Side-chain substitutions in a minibinder against a Paenibacillus FAD dependent oxidoreductase

The starting design was an 84-residue minibinder that lay against an FAD dependent oxidoreductase from Paenibacillus, using two helices and the adjoining loops. All structures and binding outcomes described here were computed, not measured.

Target sequence: MKQDEHVPTLIIGASMLGLGLASSKGGDAVVLESGNSVGSEFIRSFKLSRPWIPAEEASPSREIREELTKRNIMSGEGSIHLPGLMPVMIKHIKEHDLQVRMQSSVVNVSMREGKFVVLYYDASGLRTITADKLVDTSIPCSTKPECLRVKAKSLNVMIMGLPEGSDFVAAEGYEIRRGRFDSETILRFPLDPNEDWISARSRLFQFWLNRPLSLKPYAFVTHAEEFDMEYEEARQQIAPGWEWLPSAFYANPLEAFDQGFHYGKGDF

Starting binder sequence: MKFDFDKFDSSFYRKFQTIVFFVFYDLDIDYNSELHLKIFKIFQEIISNNIKDKEELKEVFKSYLDIDDDEADKLVKAFKMYFS

Backbone model:
């Protein structure tokens, strides 16, 4: 008899929250990531972290925070230079032997004999995995996109300029925020929640070409490759044993990781 | 020349920055605000002058960064593997 692959917990998205959950489960979890990188909901969206000072921090979260601090990637207040998060998280995945499958895209979710049956594709074609529990941590809720609810959406831009004493600027149609380093500046360009990528990119470029005088000193470095989403809820039960936990509900990537770990231990 | 948004690839700088971070991480080189600015200037020079030659890339990295030949070679190797 040929048996389908089965795991107790299937995690969708190698998000910070998804990796925290995987860390709590070890060999009992597999992560399916549609892209080729981790933490995209923060790193590829340029979603600047709010400070996070943990009261009760899981051991793996402390391990990561200490490495980020040692490397000057994380400030004393908890601000994180997002590009620096990637090598630290890759090290964590390898050291803990977390089962993360890249370029693995969910096609369909169904039920069979009380288990979730997940059809996905990778470089080898269509594949099937079954699970007792299905936790979607992906940006758009890839297993059930109809569940996607956001308070706000933006296309963020990395800009570069004279950093000394530049004030945080909130104006109609955009915000300027300072990142981990004084030289790190992110422009948040708000979108209609339903706006697609083509429209968003076109409006951003027109905005930049015609930008106000206050923005003239800045250089346009690049725009994000993921939308920065502000989610309405930390958790949505899609069905018994099938939940959506949008990682970027949390304003700090290490906070998201820690929350994923606690969820996996039943402390959520 | 002028910035051509129709041909702009948003992934170029992000990929470049990621490569630099992986190499610096392996070399235990600390990142800071000054280094962050230098990385952008290096990228601008490479793109503006369409620099592809290994020795030219090495000279650009060394002109902005306080790194030795071996460290510069690692950056050049990583850059060429990713953008070739």
């Amino acid at each position: 008899m040929k048996q389908d692959e089965h795991v107790p917990t299937l995690i969708i998205g190698a998000s910070m929250l998804g990796l925290g959950l995987a860390s709590s489960k070890g060999g009992d979890a597999v992560v399916l990531e549609s892209g080729n990188s981790v933490g995209s909901e923060f790193i590829r969206s340029f979603k600047l972290s709010r400070p996070w000072i943990p009261a009760e921090e899981a051991s793996p979260s402390r391990e990561i925070r200490e490495e980020l601090t040692k490397r000057n990637i994380m400030s004393g207040e908890g601000s994180i230079h997002l590009p620096g998060l990637m090598p630290v998280m890759i090290k964590h995945i390898k050291e803990h032997d977390l089962q993360v499958r890249m370029q693995s895209s969910v096609v369909n979710v169904s039920m069979r004999e009380g288990k979730f049956v997940v059809l996905y594709y990778d470089a080898s074609g269509l594949r099937t995995i079954t699970a007792d529990k299905l936790v979607d941590t992906s940006i758009p809720c890839s297993t059930k996109p109809e569940c996607l609810r956001v308070k706000a959406k933006s296309l963020n831009v990395m800009i570069m300029g004279l950093p000394e004493g530049s004030d945080f600027v909130a104006a109609e149609g955009y915000e300027i925020r300072r990142g981990r380093f004084d030289s790190e500046t992110i422009l948040r360009f708000p979108l209609d929640p339903n706006e697609d990528w083509i429209s968003a990119r076109s409006r951003l470029f027109q905005f930049w070409l015609n930008r106000p005088l206050s923005l003239k000193p800045y250089a346009f470095v690049t725009h994000a490759e993921e939308f920065d989403m502000e989610y309405e809820e930390a958790r949505q039960q899609i069905a018994p044993g099938w939940e959506w936990l949008p990682s970027a509900f949390y304003a700090n990537p290490l906070e998201a990781f820690d929350q994923g770990f606690h969820y996996g231990k039943g402390d959520f | 020349m002028k910035f051509d948004f129709d041909k702009f690839d948003s992934s170029f700088y992000r990929k470049f920055q990621t490569i630099v971070f992986f190499v610096f991480y392996d070399l235990d080189i600390d990142y800071n605000s000054e280094l962050h600015l230098k990385i952008f200037k290096i990228f601008q020079e490479i793109i503006s002058n369409n620099i592809k030659d290994k020795e030219e890339l090495k000279e650009v990295f060394k002109s902005y960064l306080d790194i030795d030949d071996d460290e510069a070679d690692k950056l050049v190797k990583a850059f060429k593997m990713y953008f070739s």

The binder's N-terminal loop placed Phe5 against target Phe205, Trp208 and Leu209. On its first helix, Phe21, Phe22 and Tyr25 covered the target surface from His81 to Lys91, while its second helix met target Met160 and Ser183. Each candidate was built from and compared with the reference, the best design up to that point. Substitutions always refer to the binder.

Ser11Arg with Arg14Tyr gave a much lower predicted affinity. Tyr14 packed against target Ile43, Arg44 and Phe46, removing a like-charge pairing with Arg44 but also the salt bridge to Glu225, which may have mattered more. Arg11, like the serine, only grazed Glu225.

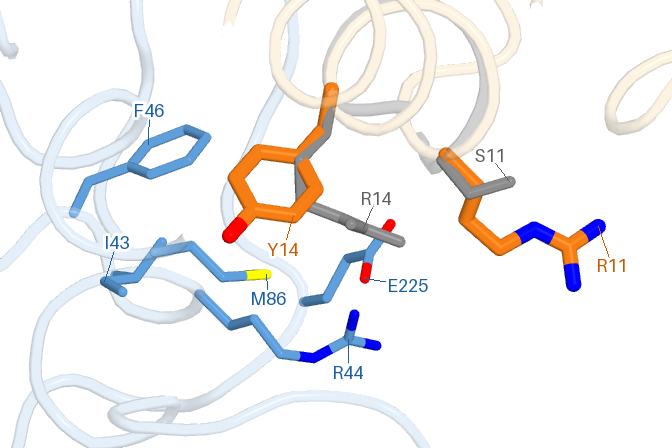
Ser11Arg and Arg14Tyr near target Ile43, Arg44, Phe46 and Glu225, with old side chains in gray, new ones in orange and target residues in blue. Throughout, dashed lines are the polar contacts of just the one model drawn; the discussion ignores those that don't recur across predictions.

The candidate carrying Phe5Tyr and Tyr25Asn was expected to be a far weaker binder. It could not be placed reliably on the target. Plausibly, a hydroxyl suited the nonpolar site of Phe5 poorly, or asparagine was too short to replace Tyr25 across target Arg71, Pro87, Val88 and Lys91.

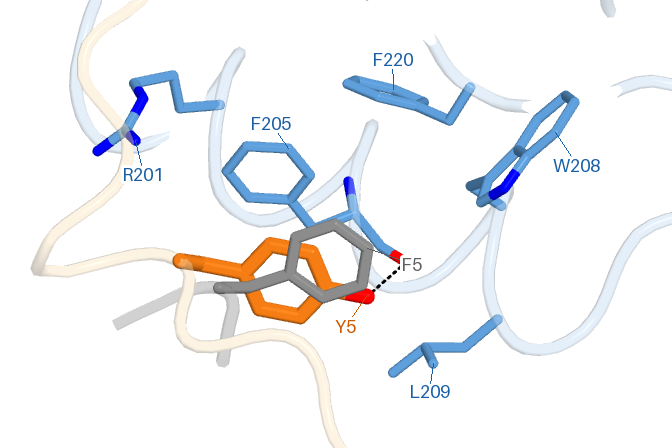
Phe5Tyr beside target Phe205, Trp208, Leu209 and Phe220.

Predicted affinity also fell sharply with Ser11Ala and Tyr25Gln. Gln25 still lay against target Arg71 but lost the tyrosine's other packing and its hydrogen bonds to Glu67 and Arg71. Position 11 remained marginal, making the missing ring the likelier cause.

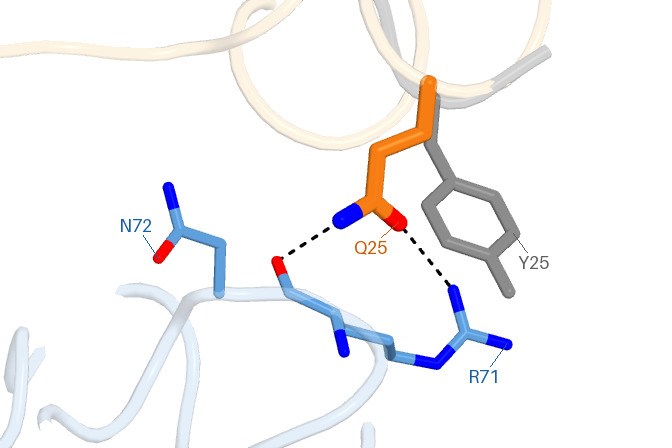
Tyr25Gln near target Arg71 and Asn72, with the old binder superposed on the new pose.

Asp30Lys with Asn32Ser raised predicted affinity, and this candidate became the reference. Lys30 packed against target Arg71, which the aspartate had hardly reached, while Ser32 stayed peripheral. Binder Tyr25 gained a hydrogen bond to target Lys91, and the backbone of binder Tyr31 gained one to that of Arg71. The loop may have seated better, although neither substitution could be credited alone.

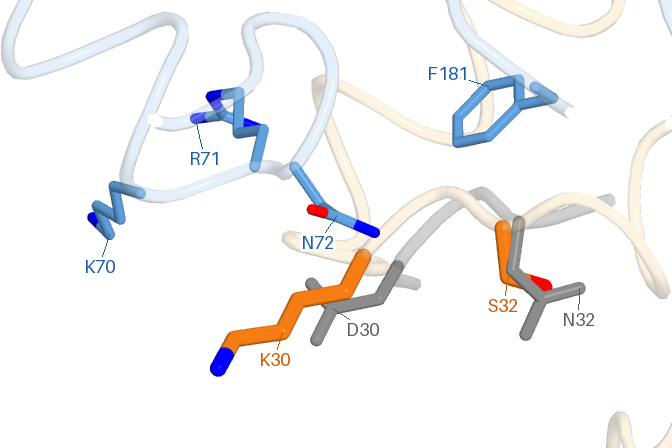
Asp30Lys and Asn32Ser beside target Lys70, Arg71, Asn72 and Phe181.

Phe22Met and His36Arg together were expected to weaken binding greatly. Met22 retained target Pro87 but lost Met86 and Ile90. Arg36 still hydrogen-bonded to target Ser183 but no longer packed against His81 or Met160. Both flexible chains apparently covered less surface than the rings they replaced.

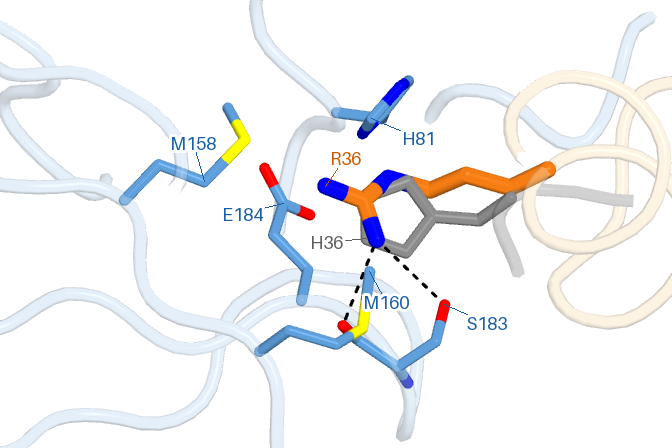
His36Arg among target His81, Met160, Ser183 and Glu184.

Pairing Tyr25Gln with Ser32Ile made predicted affinity much lower. No dependable pose emerged, so there were no new contacts to examine. The result fitted the earlier loss with Gln25, though a branched, hydrophobic residue at loop position 32 may have contributed.

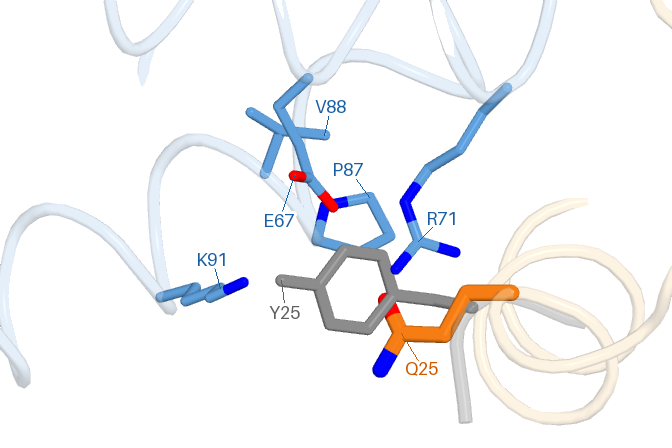
Tyr25Gln near target Glu67, Arg71, Pro87, Val88 and Lys91, with the candidate superposed on the earlier pose.

A weaker binder was expected from Ser10Asn with Phe22Ser. Asn10 added hydrogen bonds to target Thr222 and the His223 backbone, but Ser22 made no persistent contact, and binder Phe8 lost several of its own. The polar gains seemingly could not repay the lost hydrophobic packing.

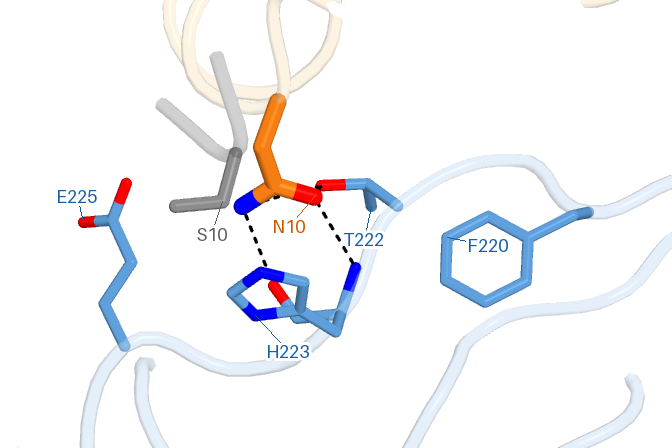
Ser10Asn beside target Phe220, Thr222, His223 and Glu225.

For Gln17Lys with Ser32Ile, predicted affinity was far lower. The complex again lacked a reliable pose. Lysine brought a charge to a position that had packed against target Pro83, but Ile32 was common to this and another unplaced candidate, so either could have been responsible.

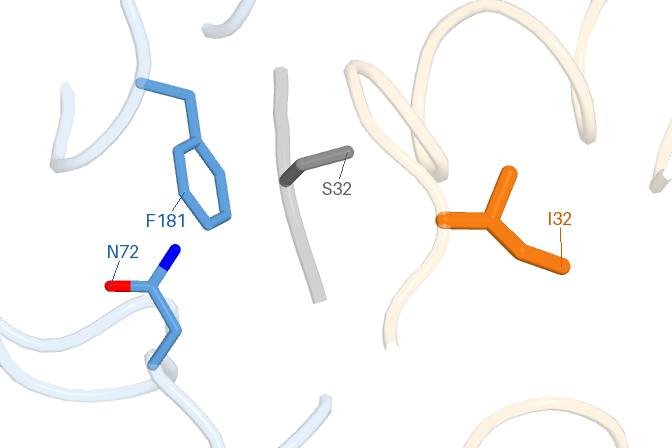
Ser32Ile near target Asn72 and Phe181, with the candidate superposed on the earlier pose.

Phe8Val and Leu37Met lowered predicted affinity. Val8 kept target Phe220 but lost Thr222, His223 and a backbone hydrogen bond to Arg201. Met37 kept the leucine's partners, target Met160 and Ser183. Binder Ser10 and Lys30 also lost packing, so the cost could not be assigned to the missing ring alone.

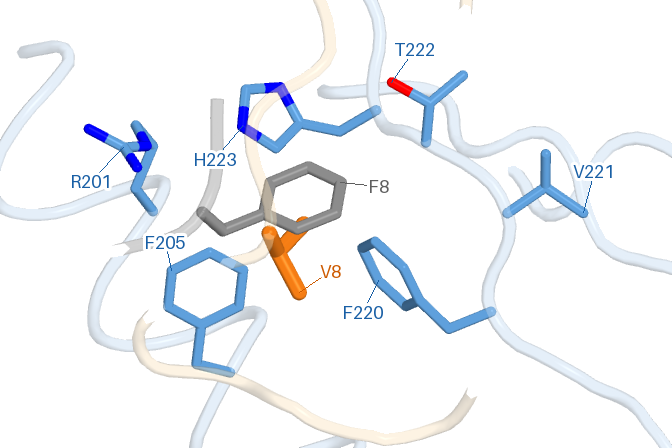
Phe8Val near target Arg201, Phe220, Thr222 and His223.

The combination of Phe5Tyr and Tyr13Leu was expected to be a much weaker binder. Tyr5 lay against target Arg201 and Phe205, away from Trp208, Leu209 and Phe220. Leu13 touched target Phe46 instead of Met158, Val221 and Thr222. Binder Phe8 and Ser10 lost their backbone hydrogen bonds, suggesting that the whole N-terminal segment had shifted.

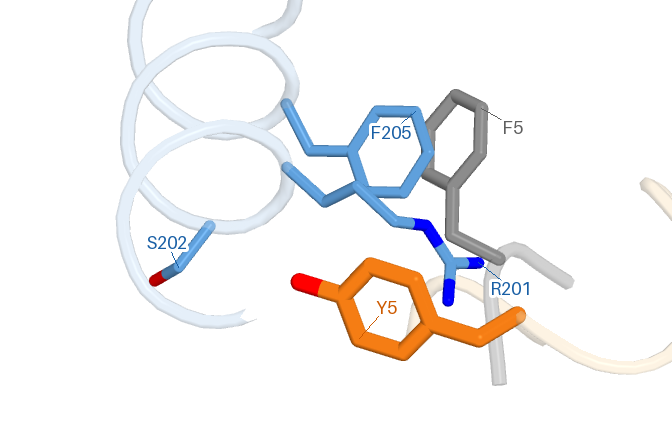
Phe5Tyr near target Arg201, Ser202 and Phe205, with the old binder superposed on the new pose.

With Ser11Asn and Gln17Ile, predicted affinity was lower. Asn11 formed a backbone hydrogen bond with target Glu225, and Ile17 packed against Pro83 as glutamine had. These local contacts did not explain the decline, though binder Lys30 did lose its packing against target Arg71.

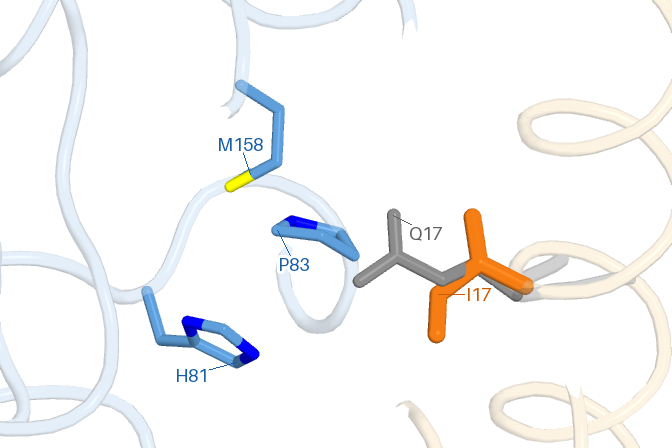
Gln17Ile beside target His81, Pro83 and Met158.

Phe8Gln with Phe40Tyr left predicted affinity essentially unchanged, and the reference was retained. Gln8 gave up the ring's packing and merely brushed target Arg201, while Tyr40 kept Met160 and Val221. Phe8 thus appeared less important than its contacts implied, unless Tyr40 compensated.

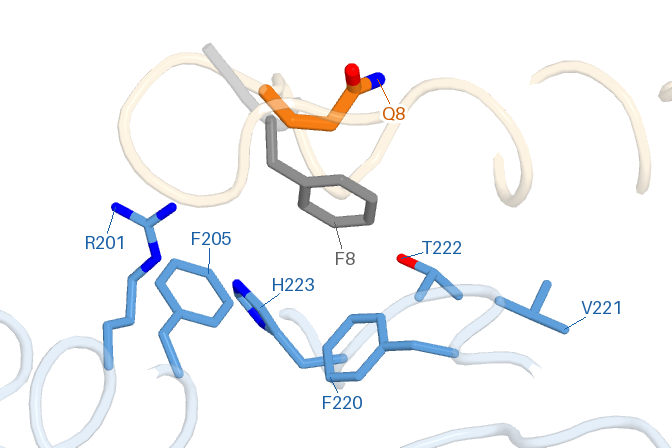
Phe8Gln near target Arg201, Phe220, Thr222 and His223.

Tyr25Arg with Lys30Glu was expected to be a weaker binder. Arg25 retained target Arg71 and Pro87 and hydrogen-bonded to the Pro87 backbone, but lost Glu67, Val88 and Lys91. Glu30 packed against target Asn72 rather than Arg71, so an acid near this basic patch brought no evident benefit.

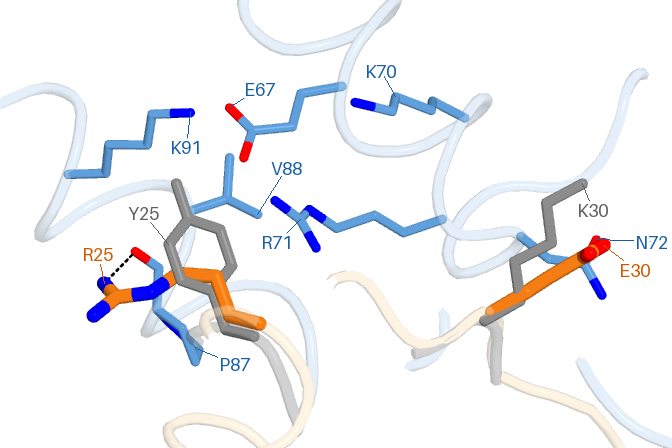
Tyr25Arg and Lys30Glu near target Glu67, Arg71, Asn72, Pro87 and Lys91.

Tyr31Ala with Leu37Lys was expected to be a stronger binder and became the reference. Ala31 preserved the backbone hydrogen bonds to target Arg71 and Asn72 and the packing against Phe181, exchanging His81 for Ile73. Lys37 kept target Ser183 but left Met160. Position 31 seemed to act largely through its backbone, although the contacts did not clearly account for the gain.

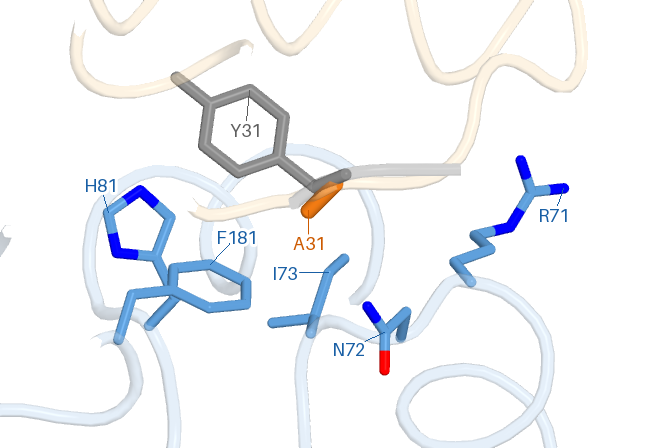
Tyr31Ala among target Arg71, Asn72, Ile73, His81 and Phe181.

Predicted affinity was about the same after Phe3Trp and Lys37Ile, which were not carried forward. The larger Trp3 reached target Phe205, Trp208 and Phe220, whereas phenylalanine had only skimmed Phe220. Ile37, like lysine, packed against target Ser183. The added aromatic contact brought no net advantage in this pairing.

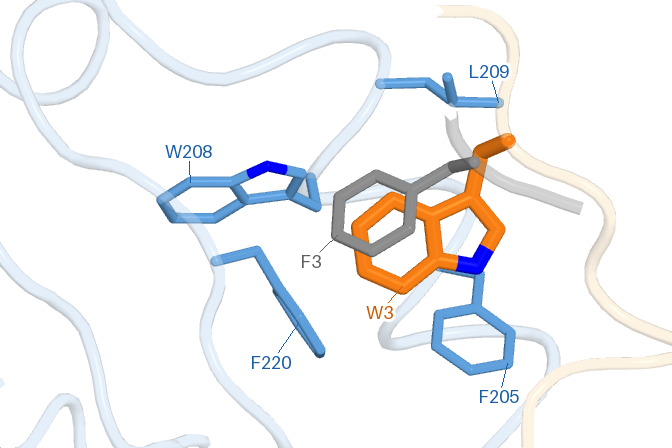
Phe3Trp beside target Phe205, Trp208, Leu209 and Phe220.

The best design overall therefore carried Asp30Lys, Tyr31Ala, Asn32Ser and Leu37Lys. Its interface was modelled with confidence, and its predicted affinity was far higher than that of the starting design.

Final binder sequence: MKFDFDKFDSSFYRKFQTIVFFVFYDLDIKASSELHKKIFKIFQEIISNNIKDKEELKEVFKSYLDIDDDEADKLVKAFKMYFS

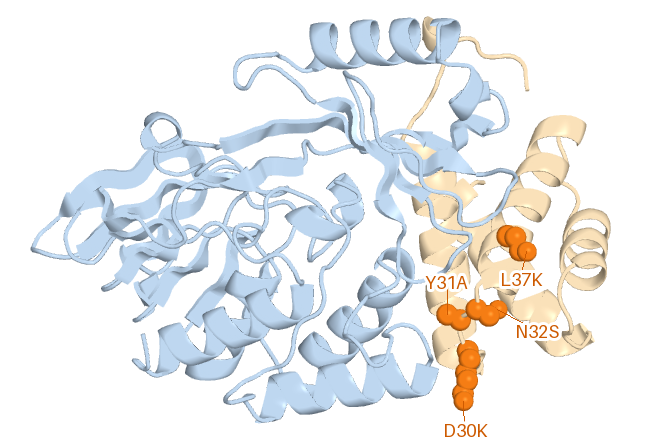
The final complex, with the target in pale blue, the binder in pale orange and side chains that differ from the start as orange spheres.

Because substitutions came in pairs, preferences at single positions remained inferences. The predictions favored keeping the binder's aromatic core: Phe5 against target Phe205 and Leu209, Tyr13 against Met158 and Val221, Phe22 against Met86, Pro87 and Ile90, and Tyr25 spanning Glu67, Arg71, Pro87, Val88 and Lys91. They also favored Arg14 paired with target Glu225, Gln17 against Pro83, and His36 packed against His81 and Met160 while hydrogen-bonding to Ser183. Binder Phe21 and the salt bridge from Asp28 to target Arg71 persisted but were never varied.

Along target Arg71 and Asn72, the preferred binder loop had lysine at 30 and small residues at 31 and 32, with its backbone supplying the hydrogen bonds. Positions 3, 8, 37 and 40 tolerated some changes. The predictions argued against tyrosine at 5, isoleucine at 32, and trading the rings at 13, 22, 25 or 36 for smaller or more flexible side chains, even when new hydrogen bonds appeared.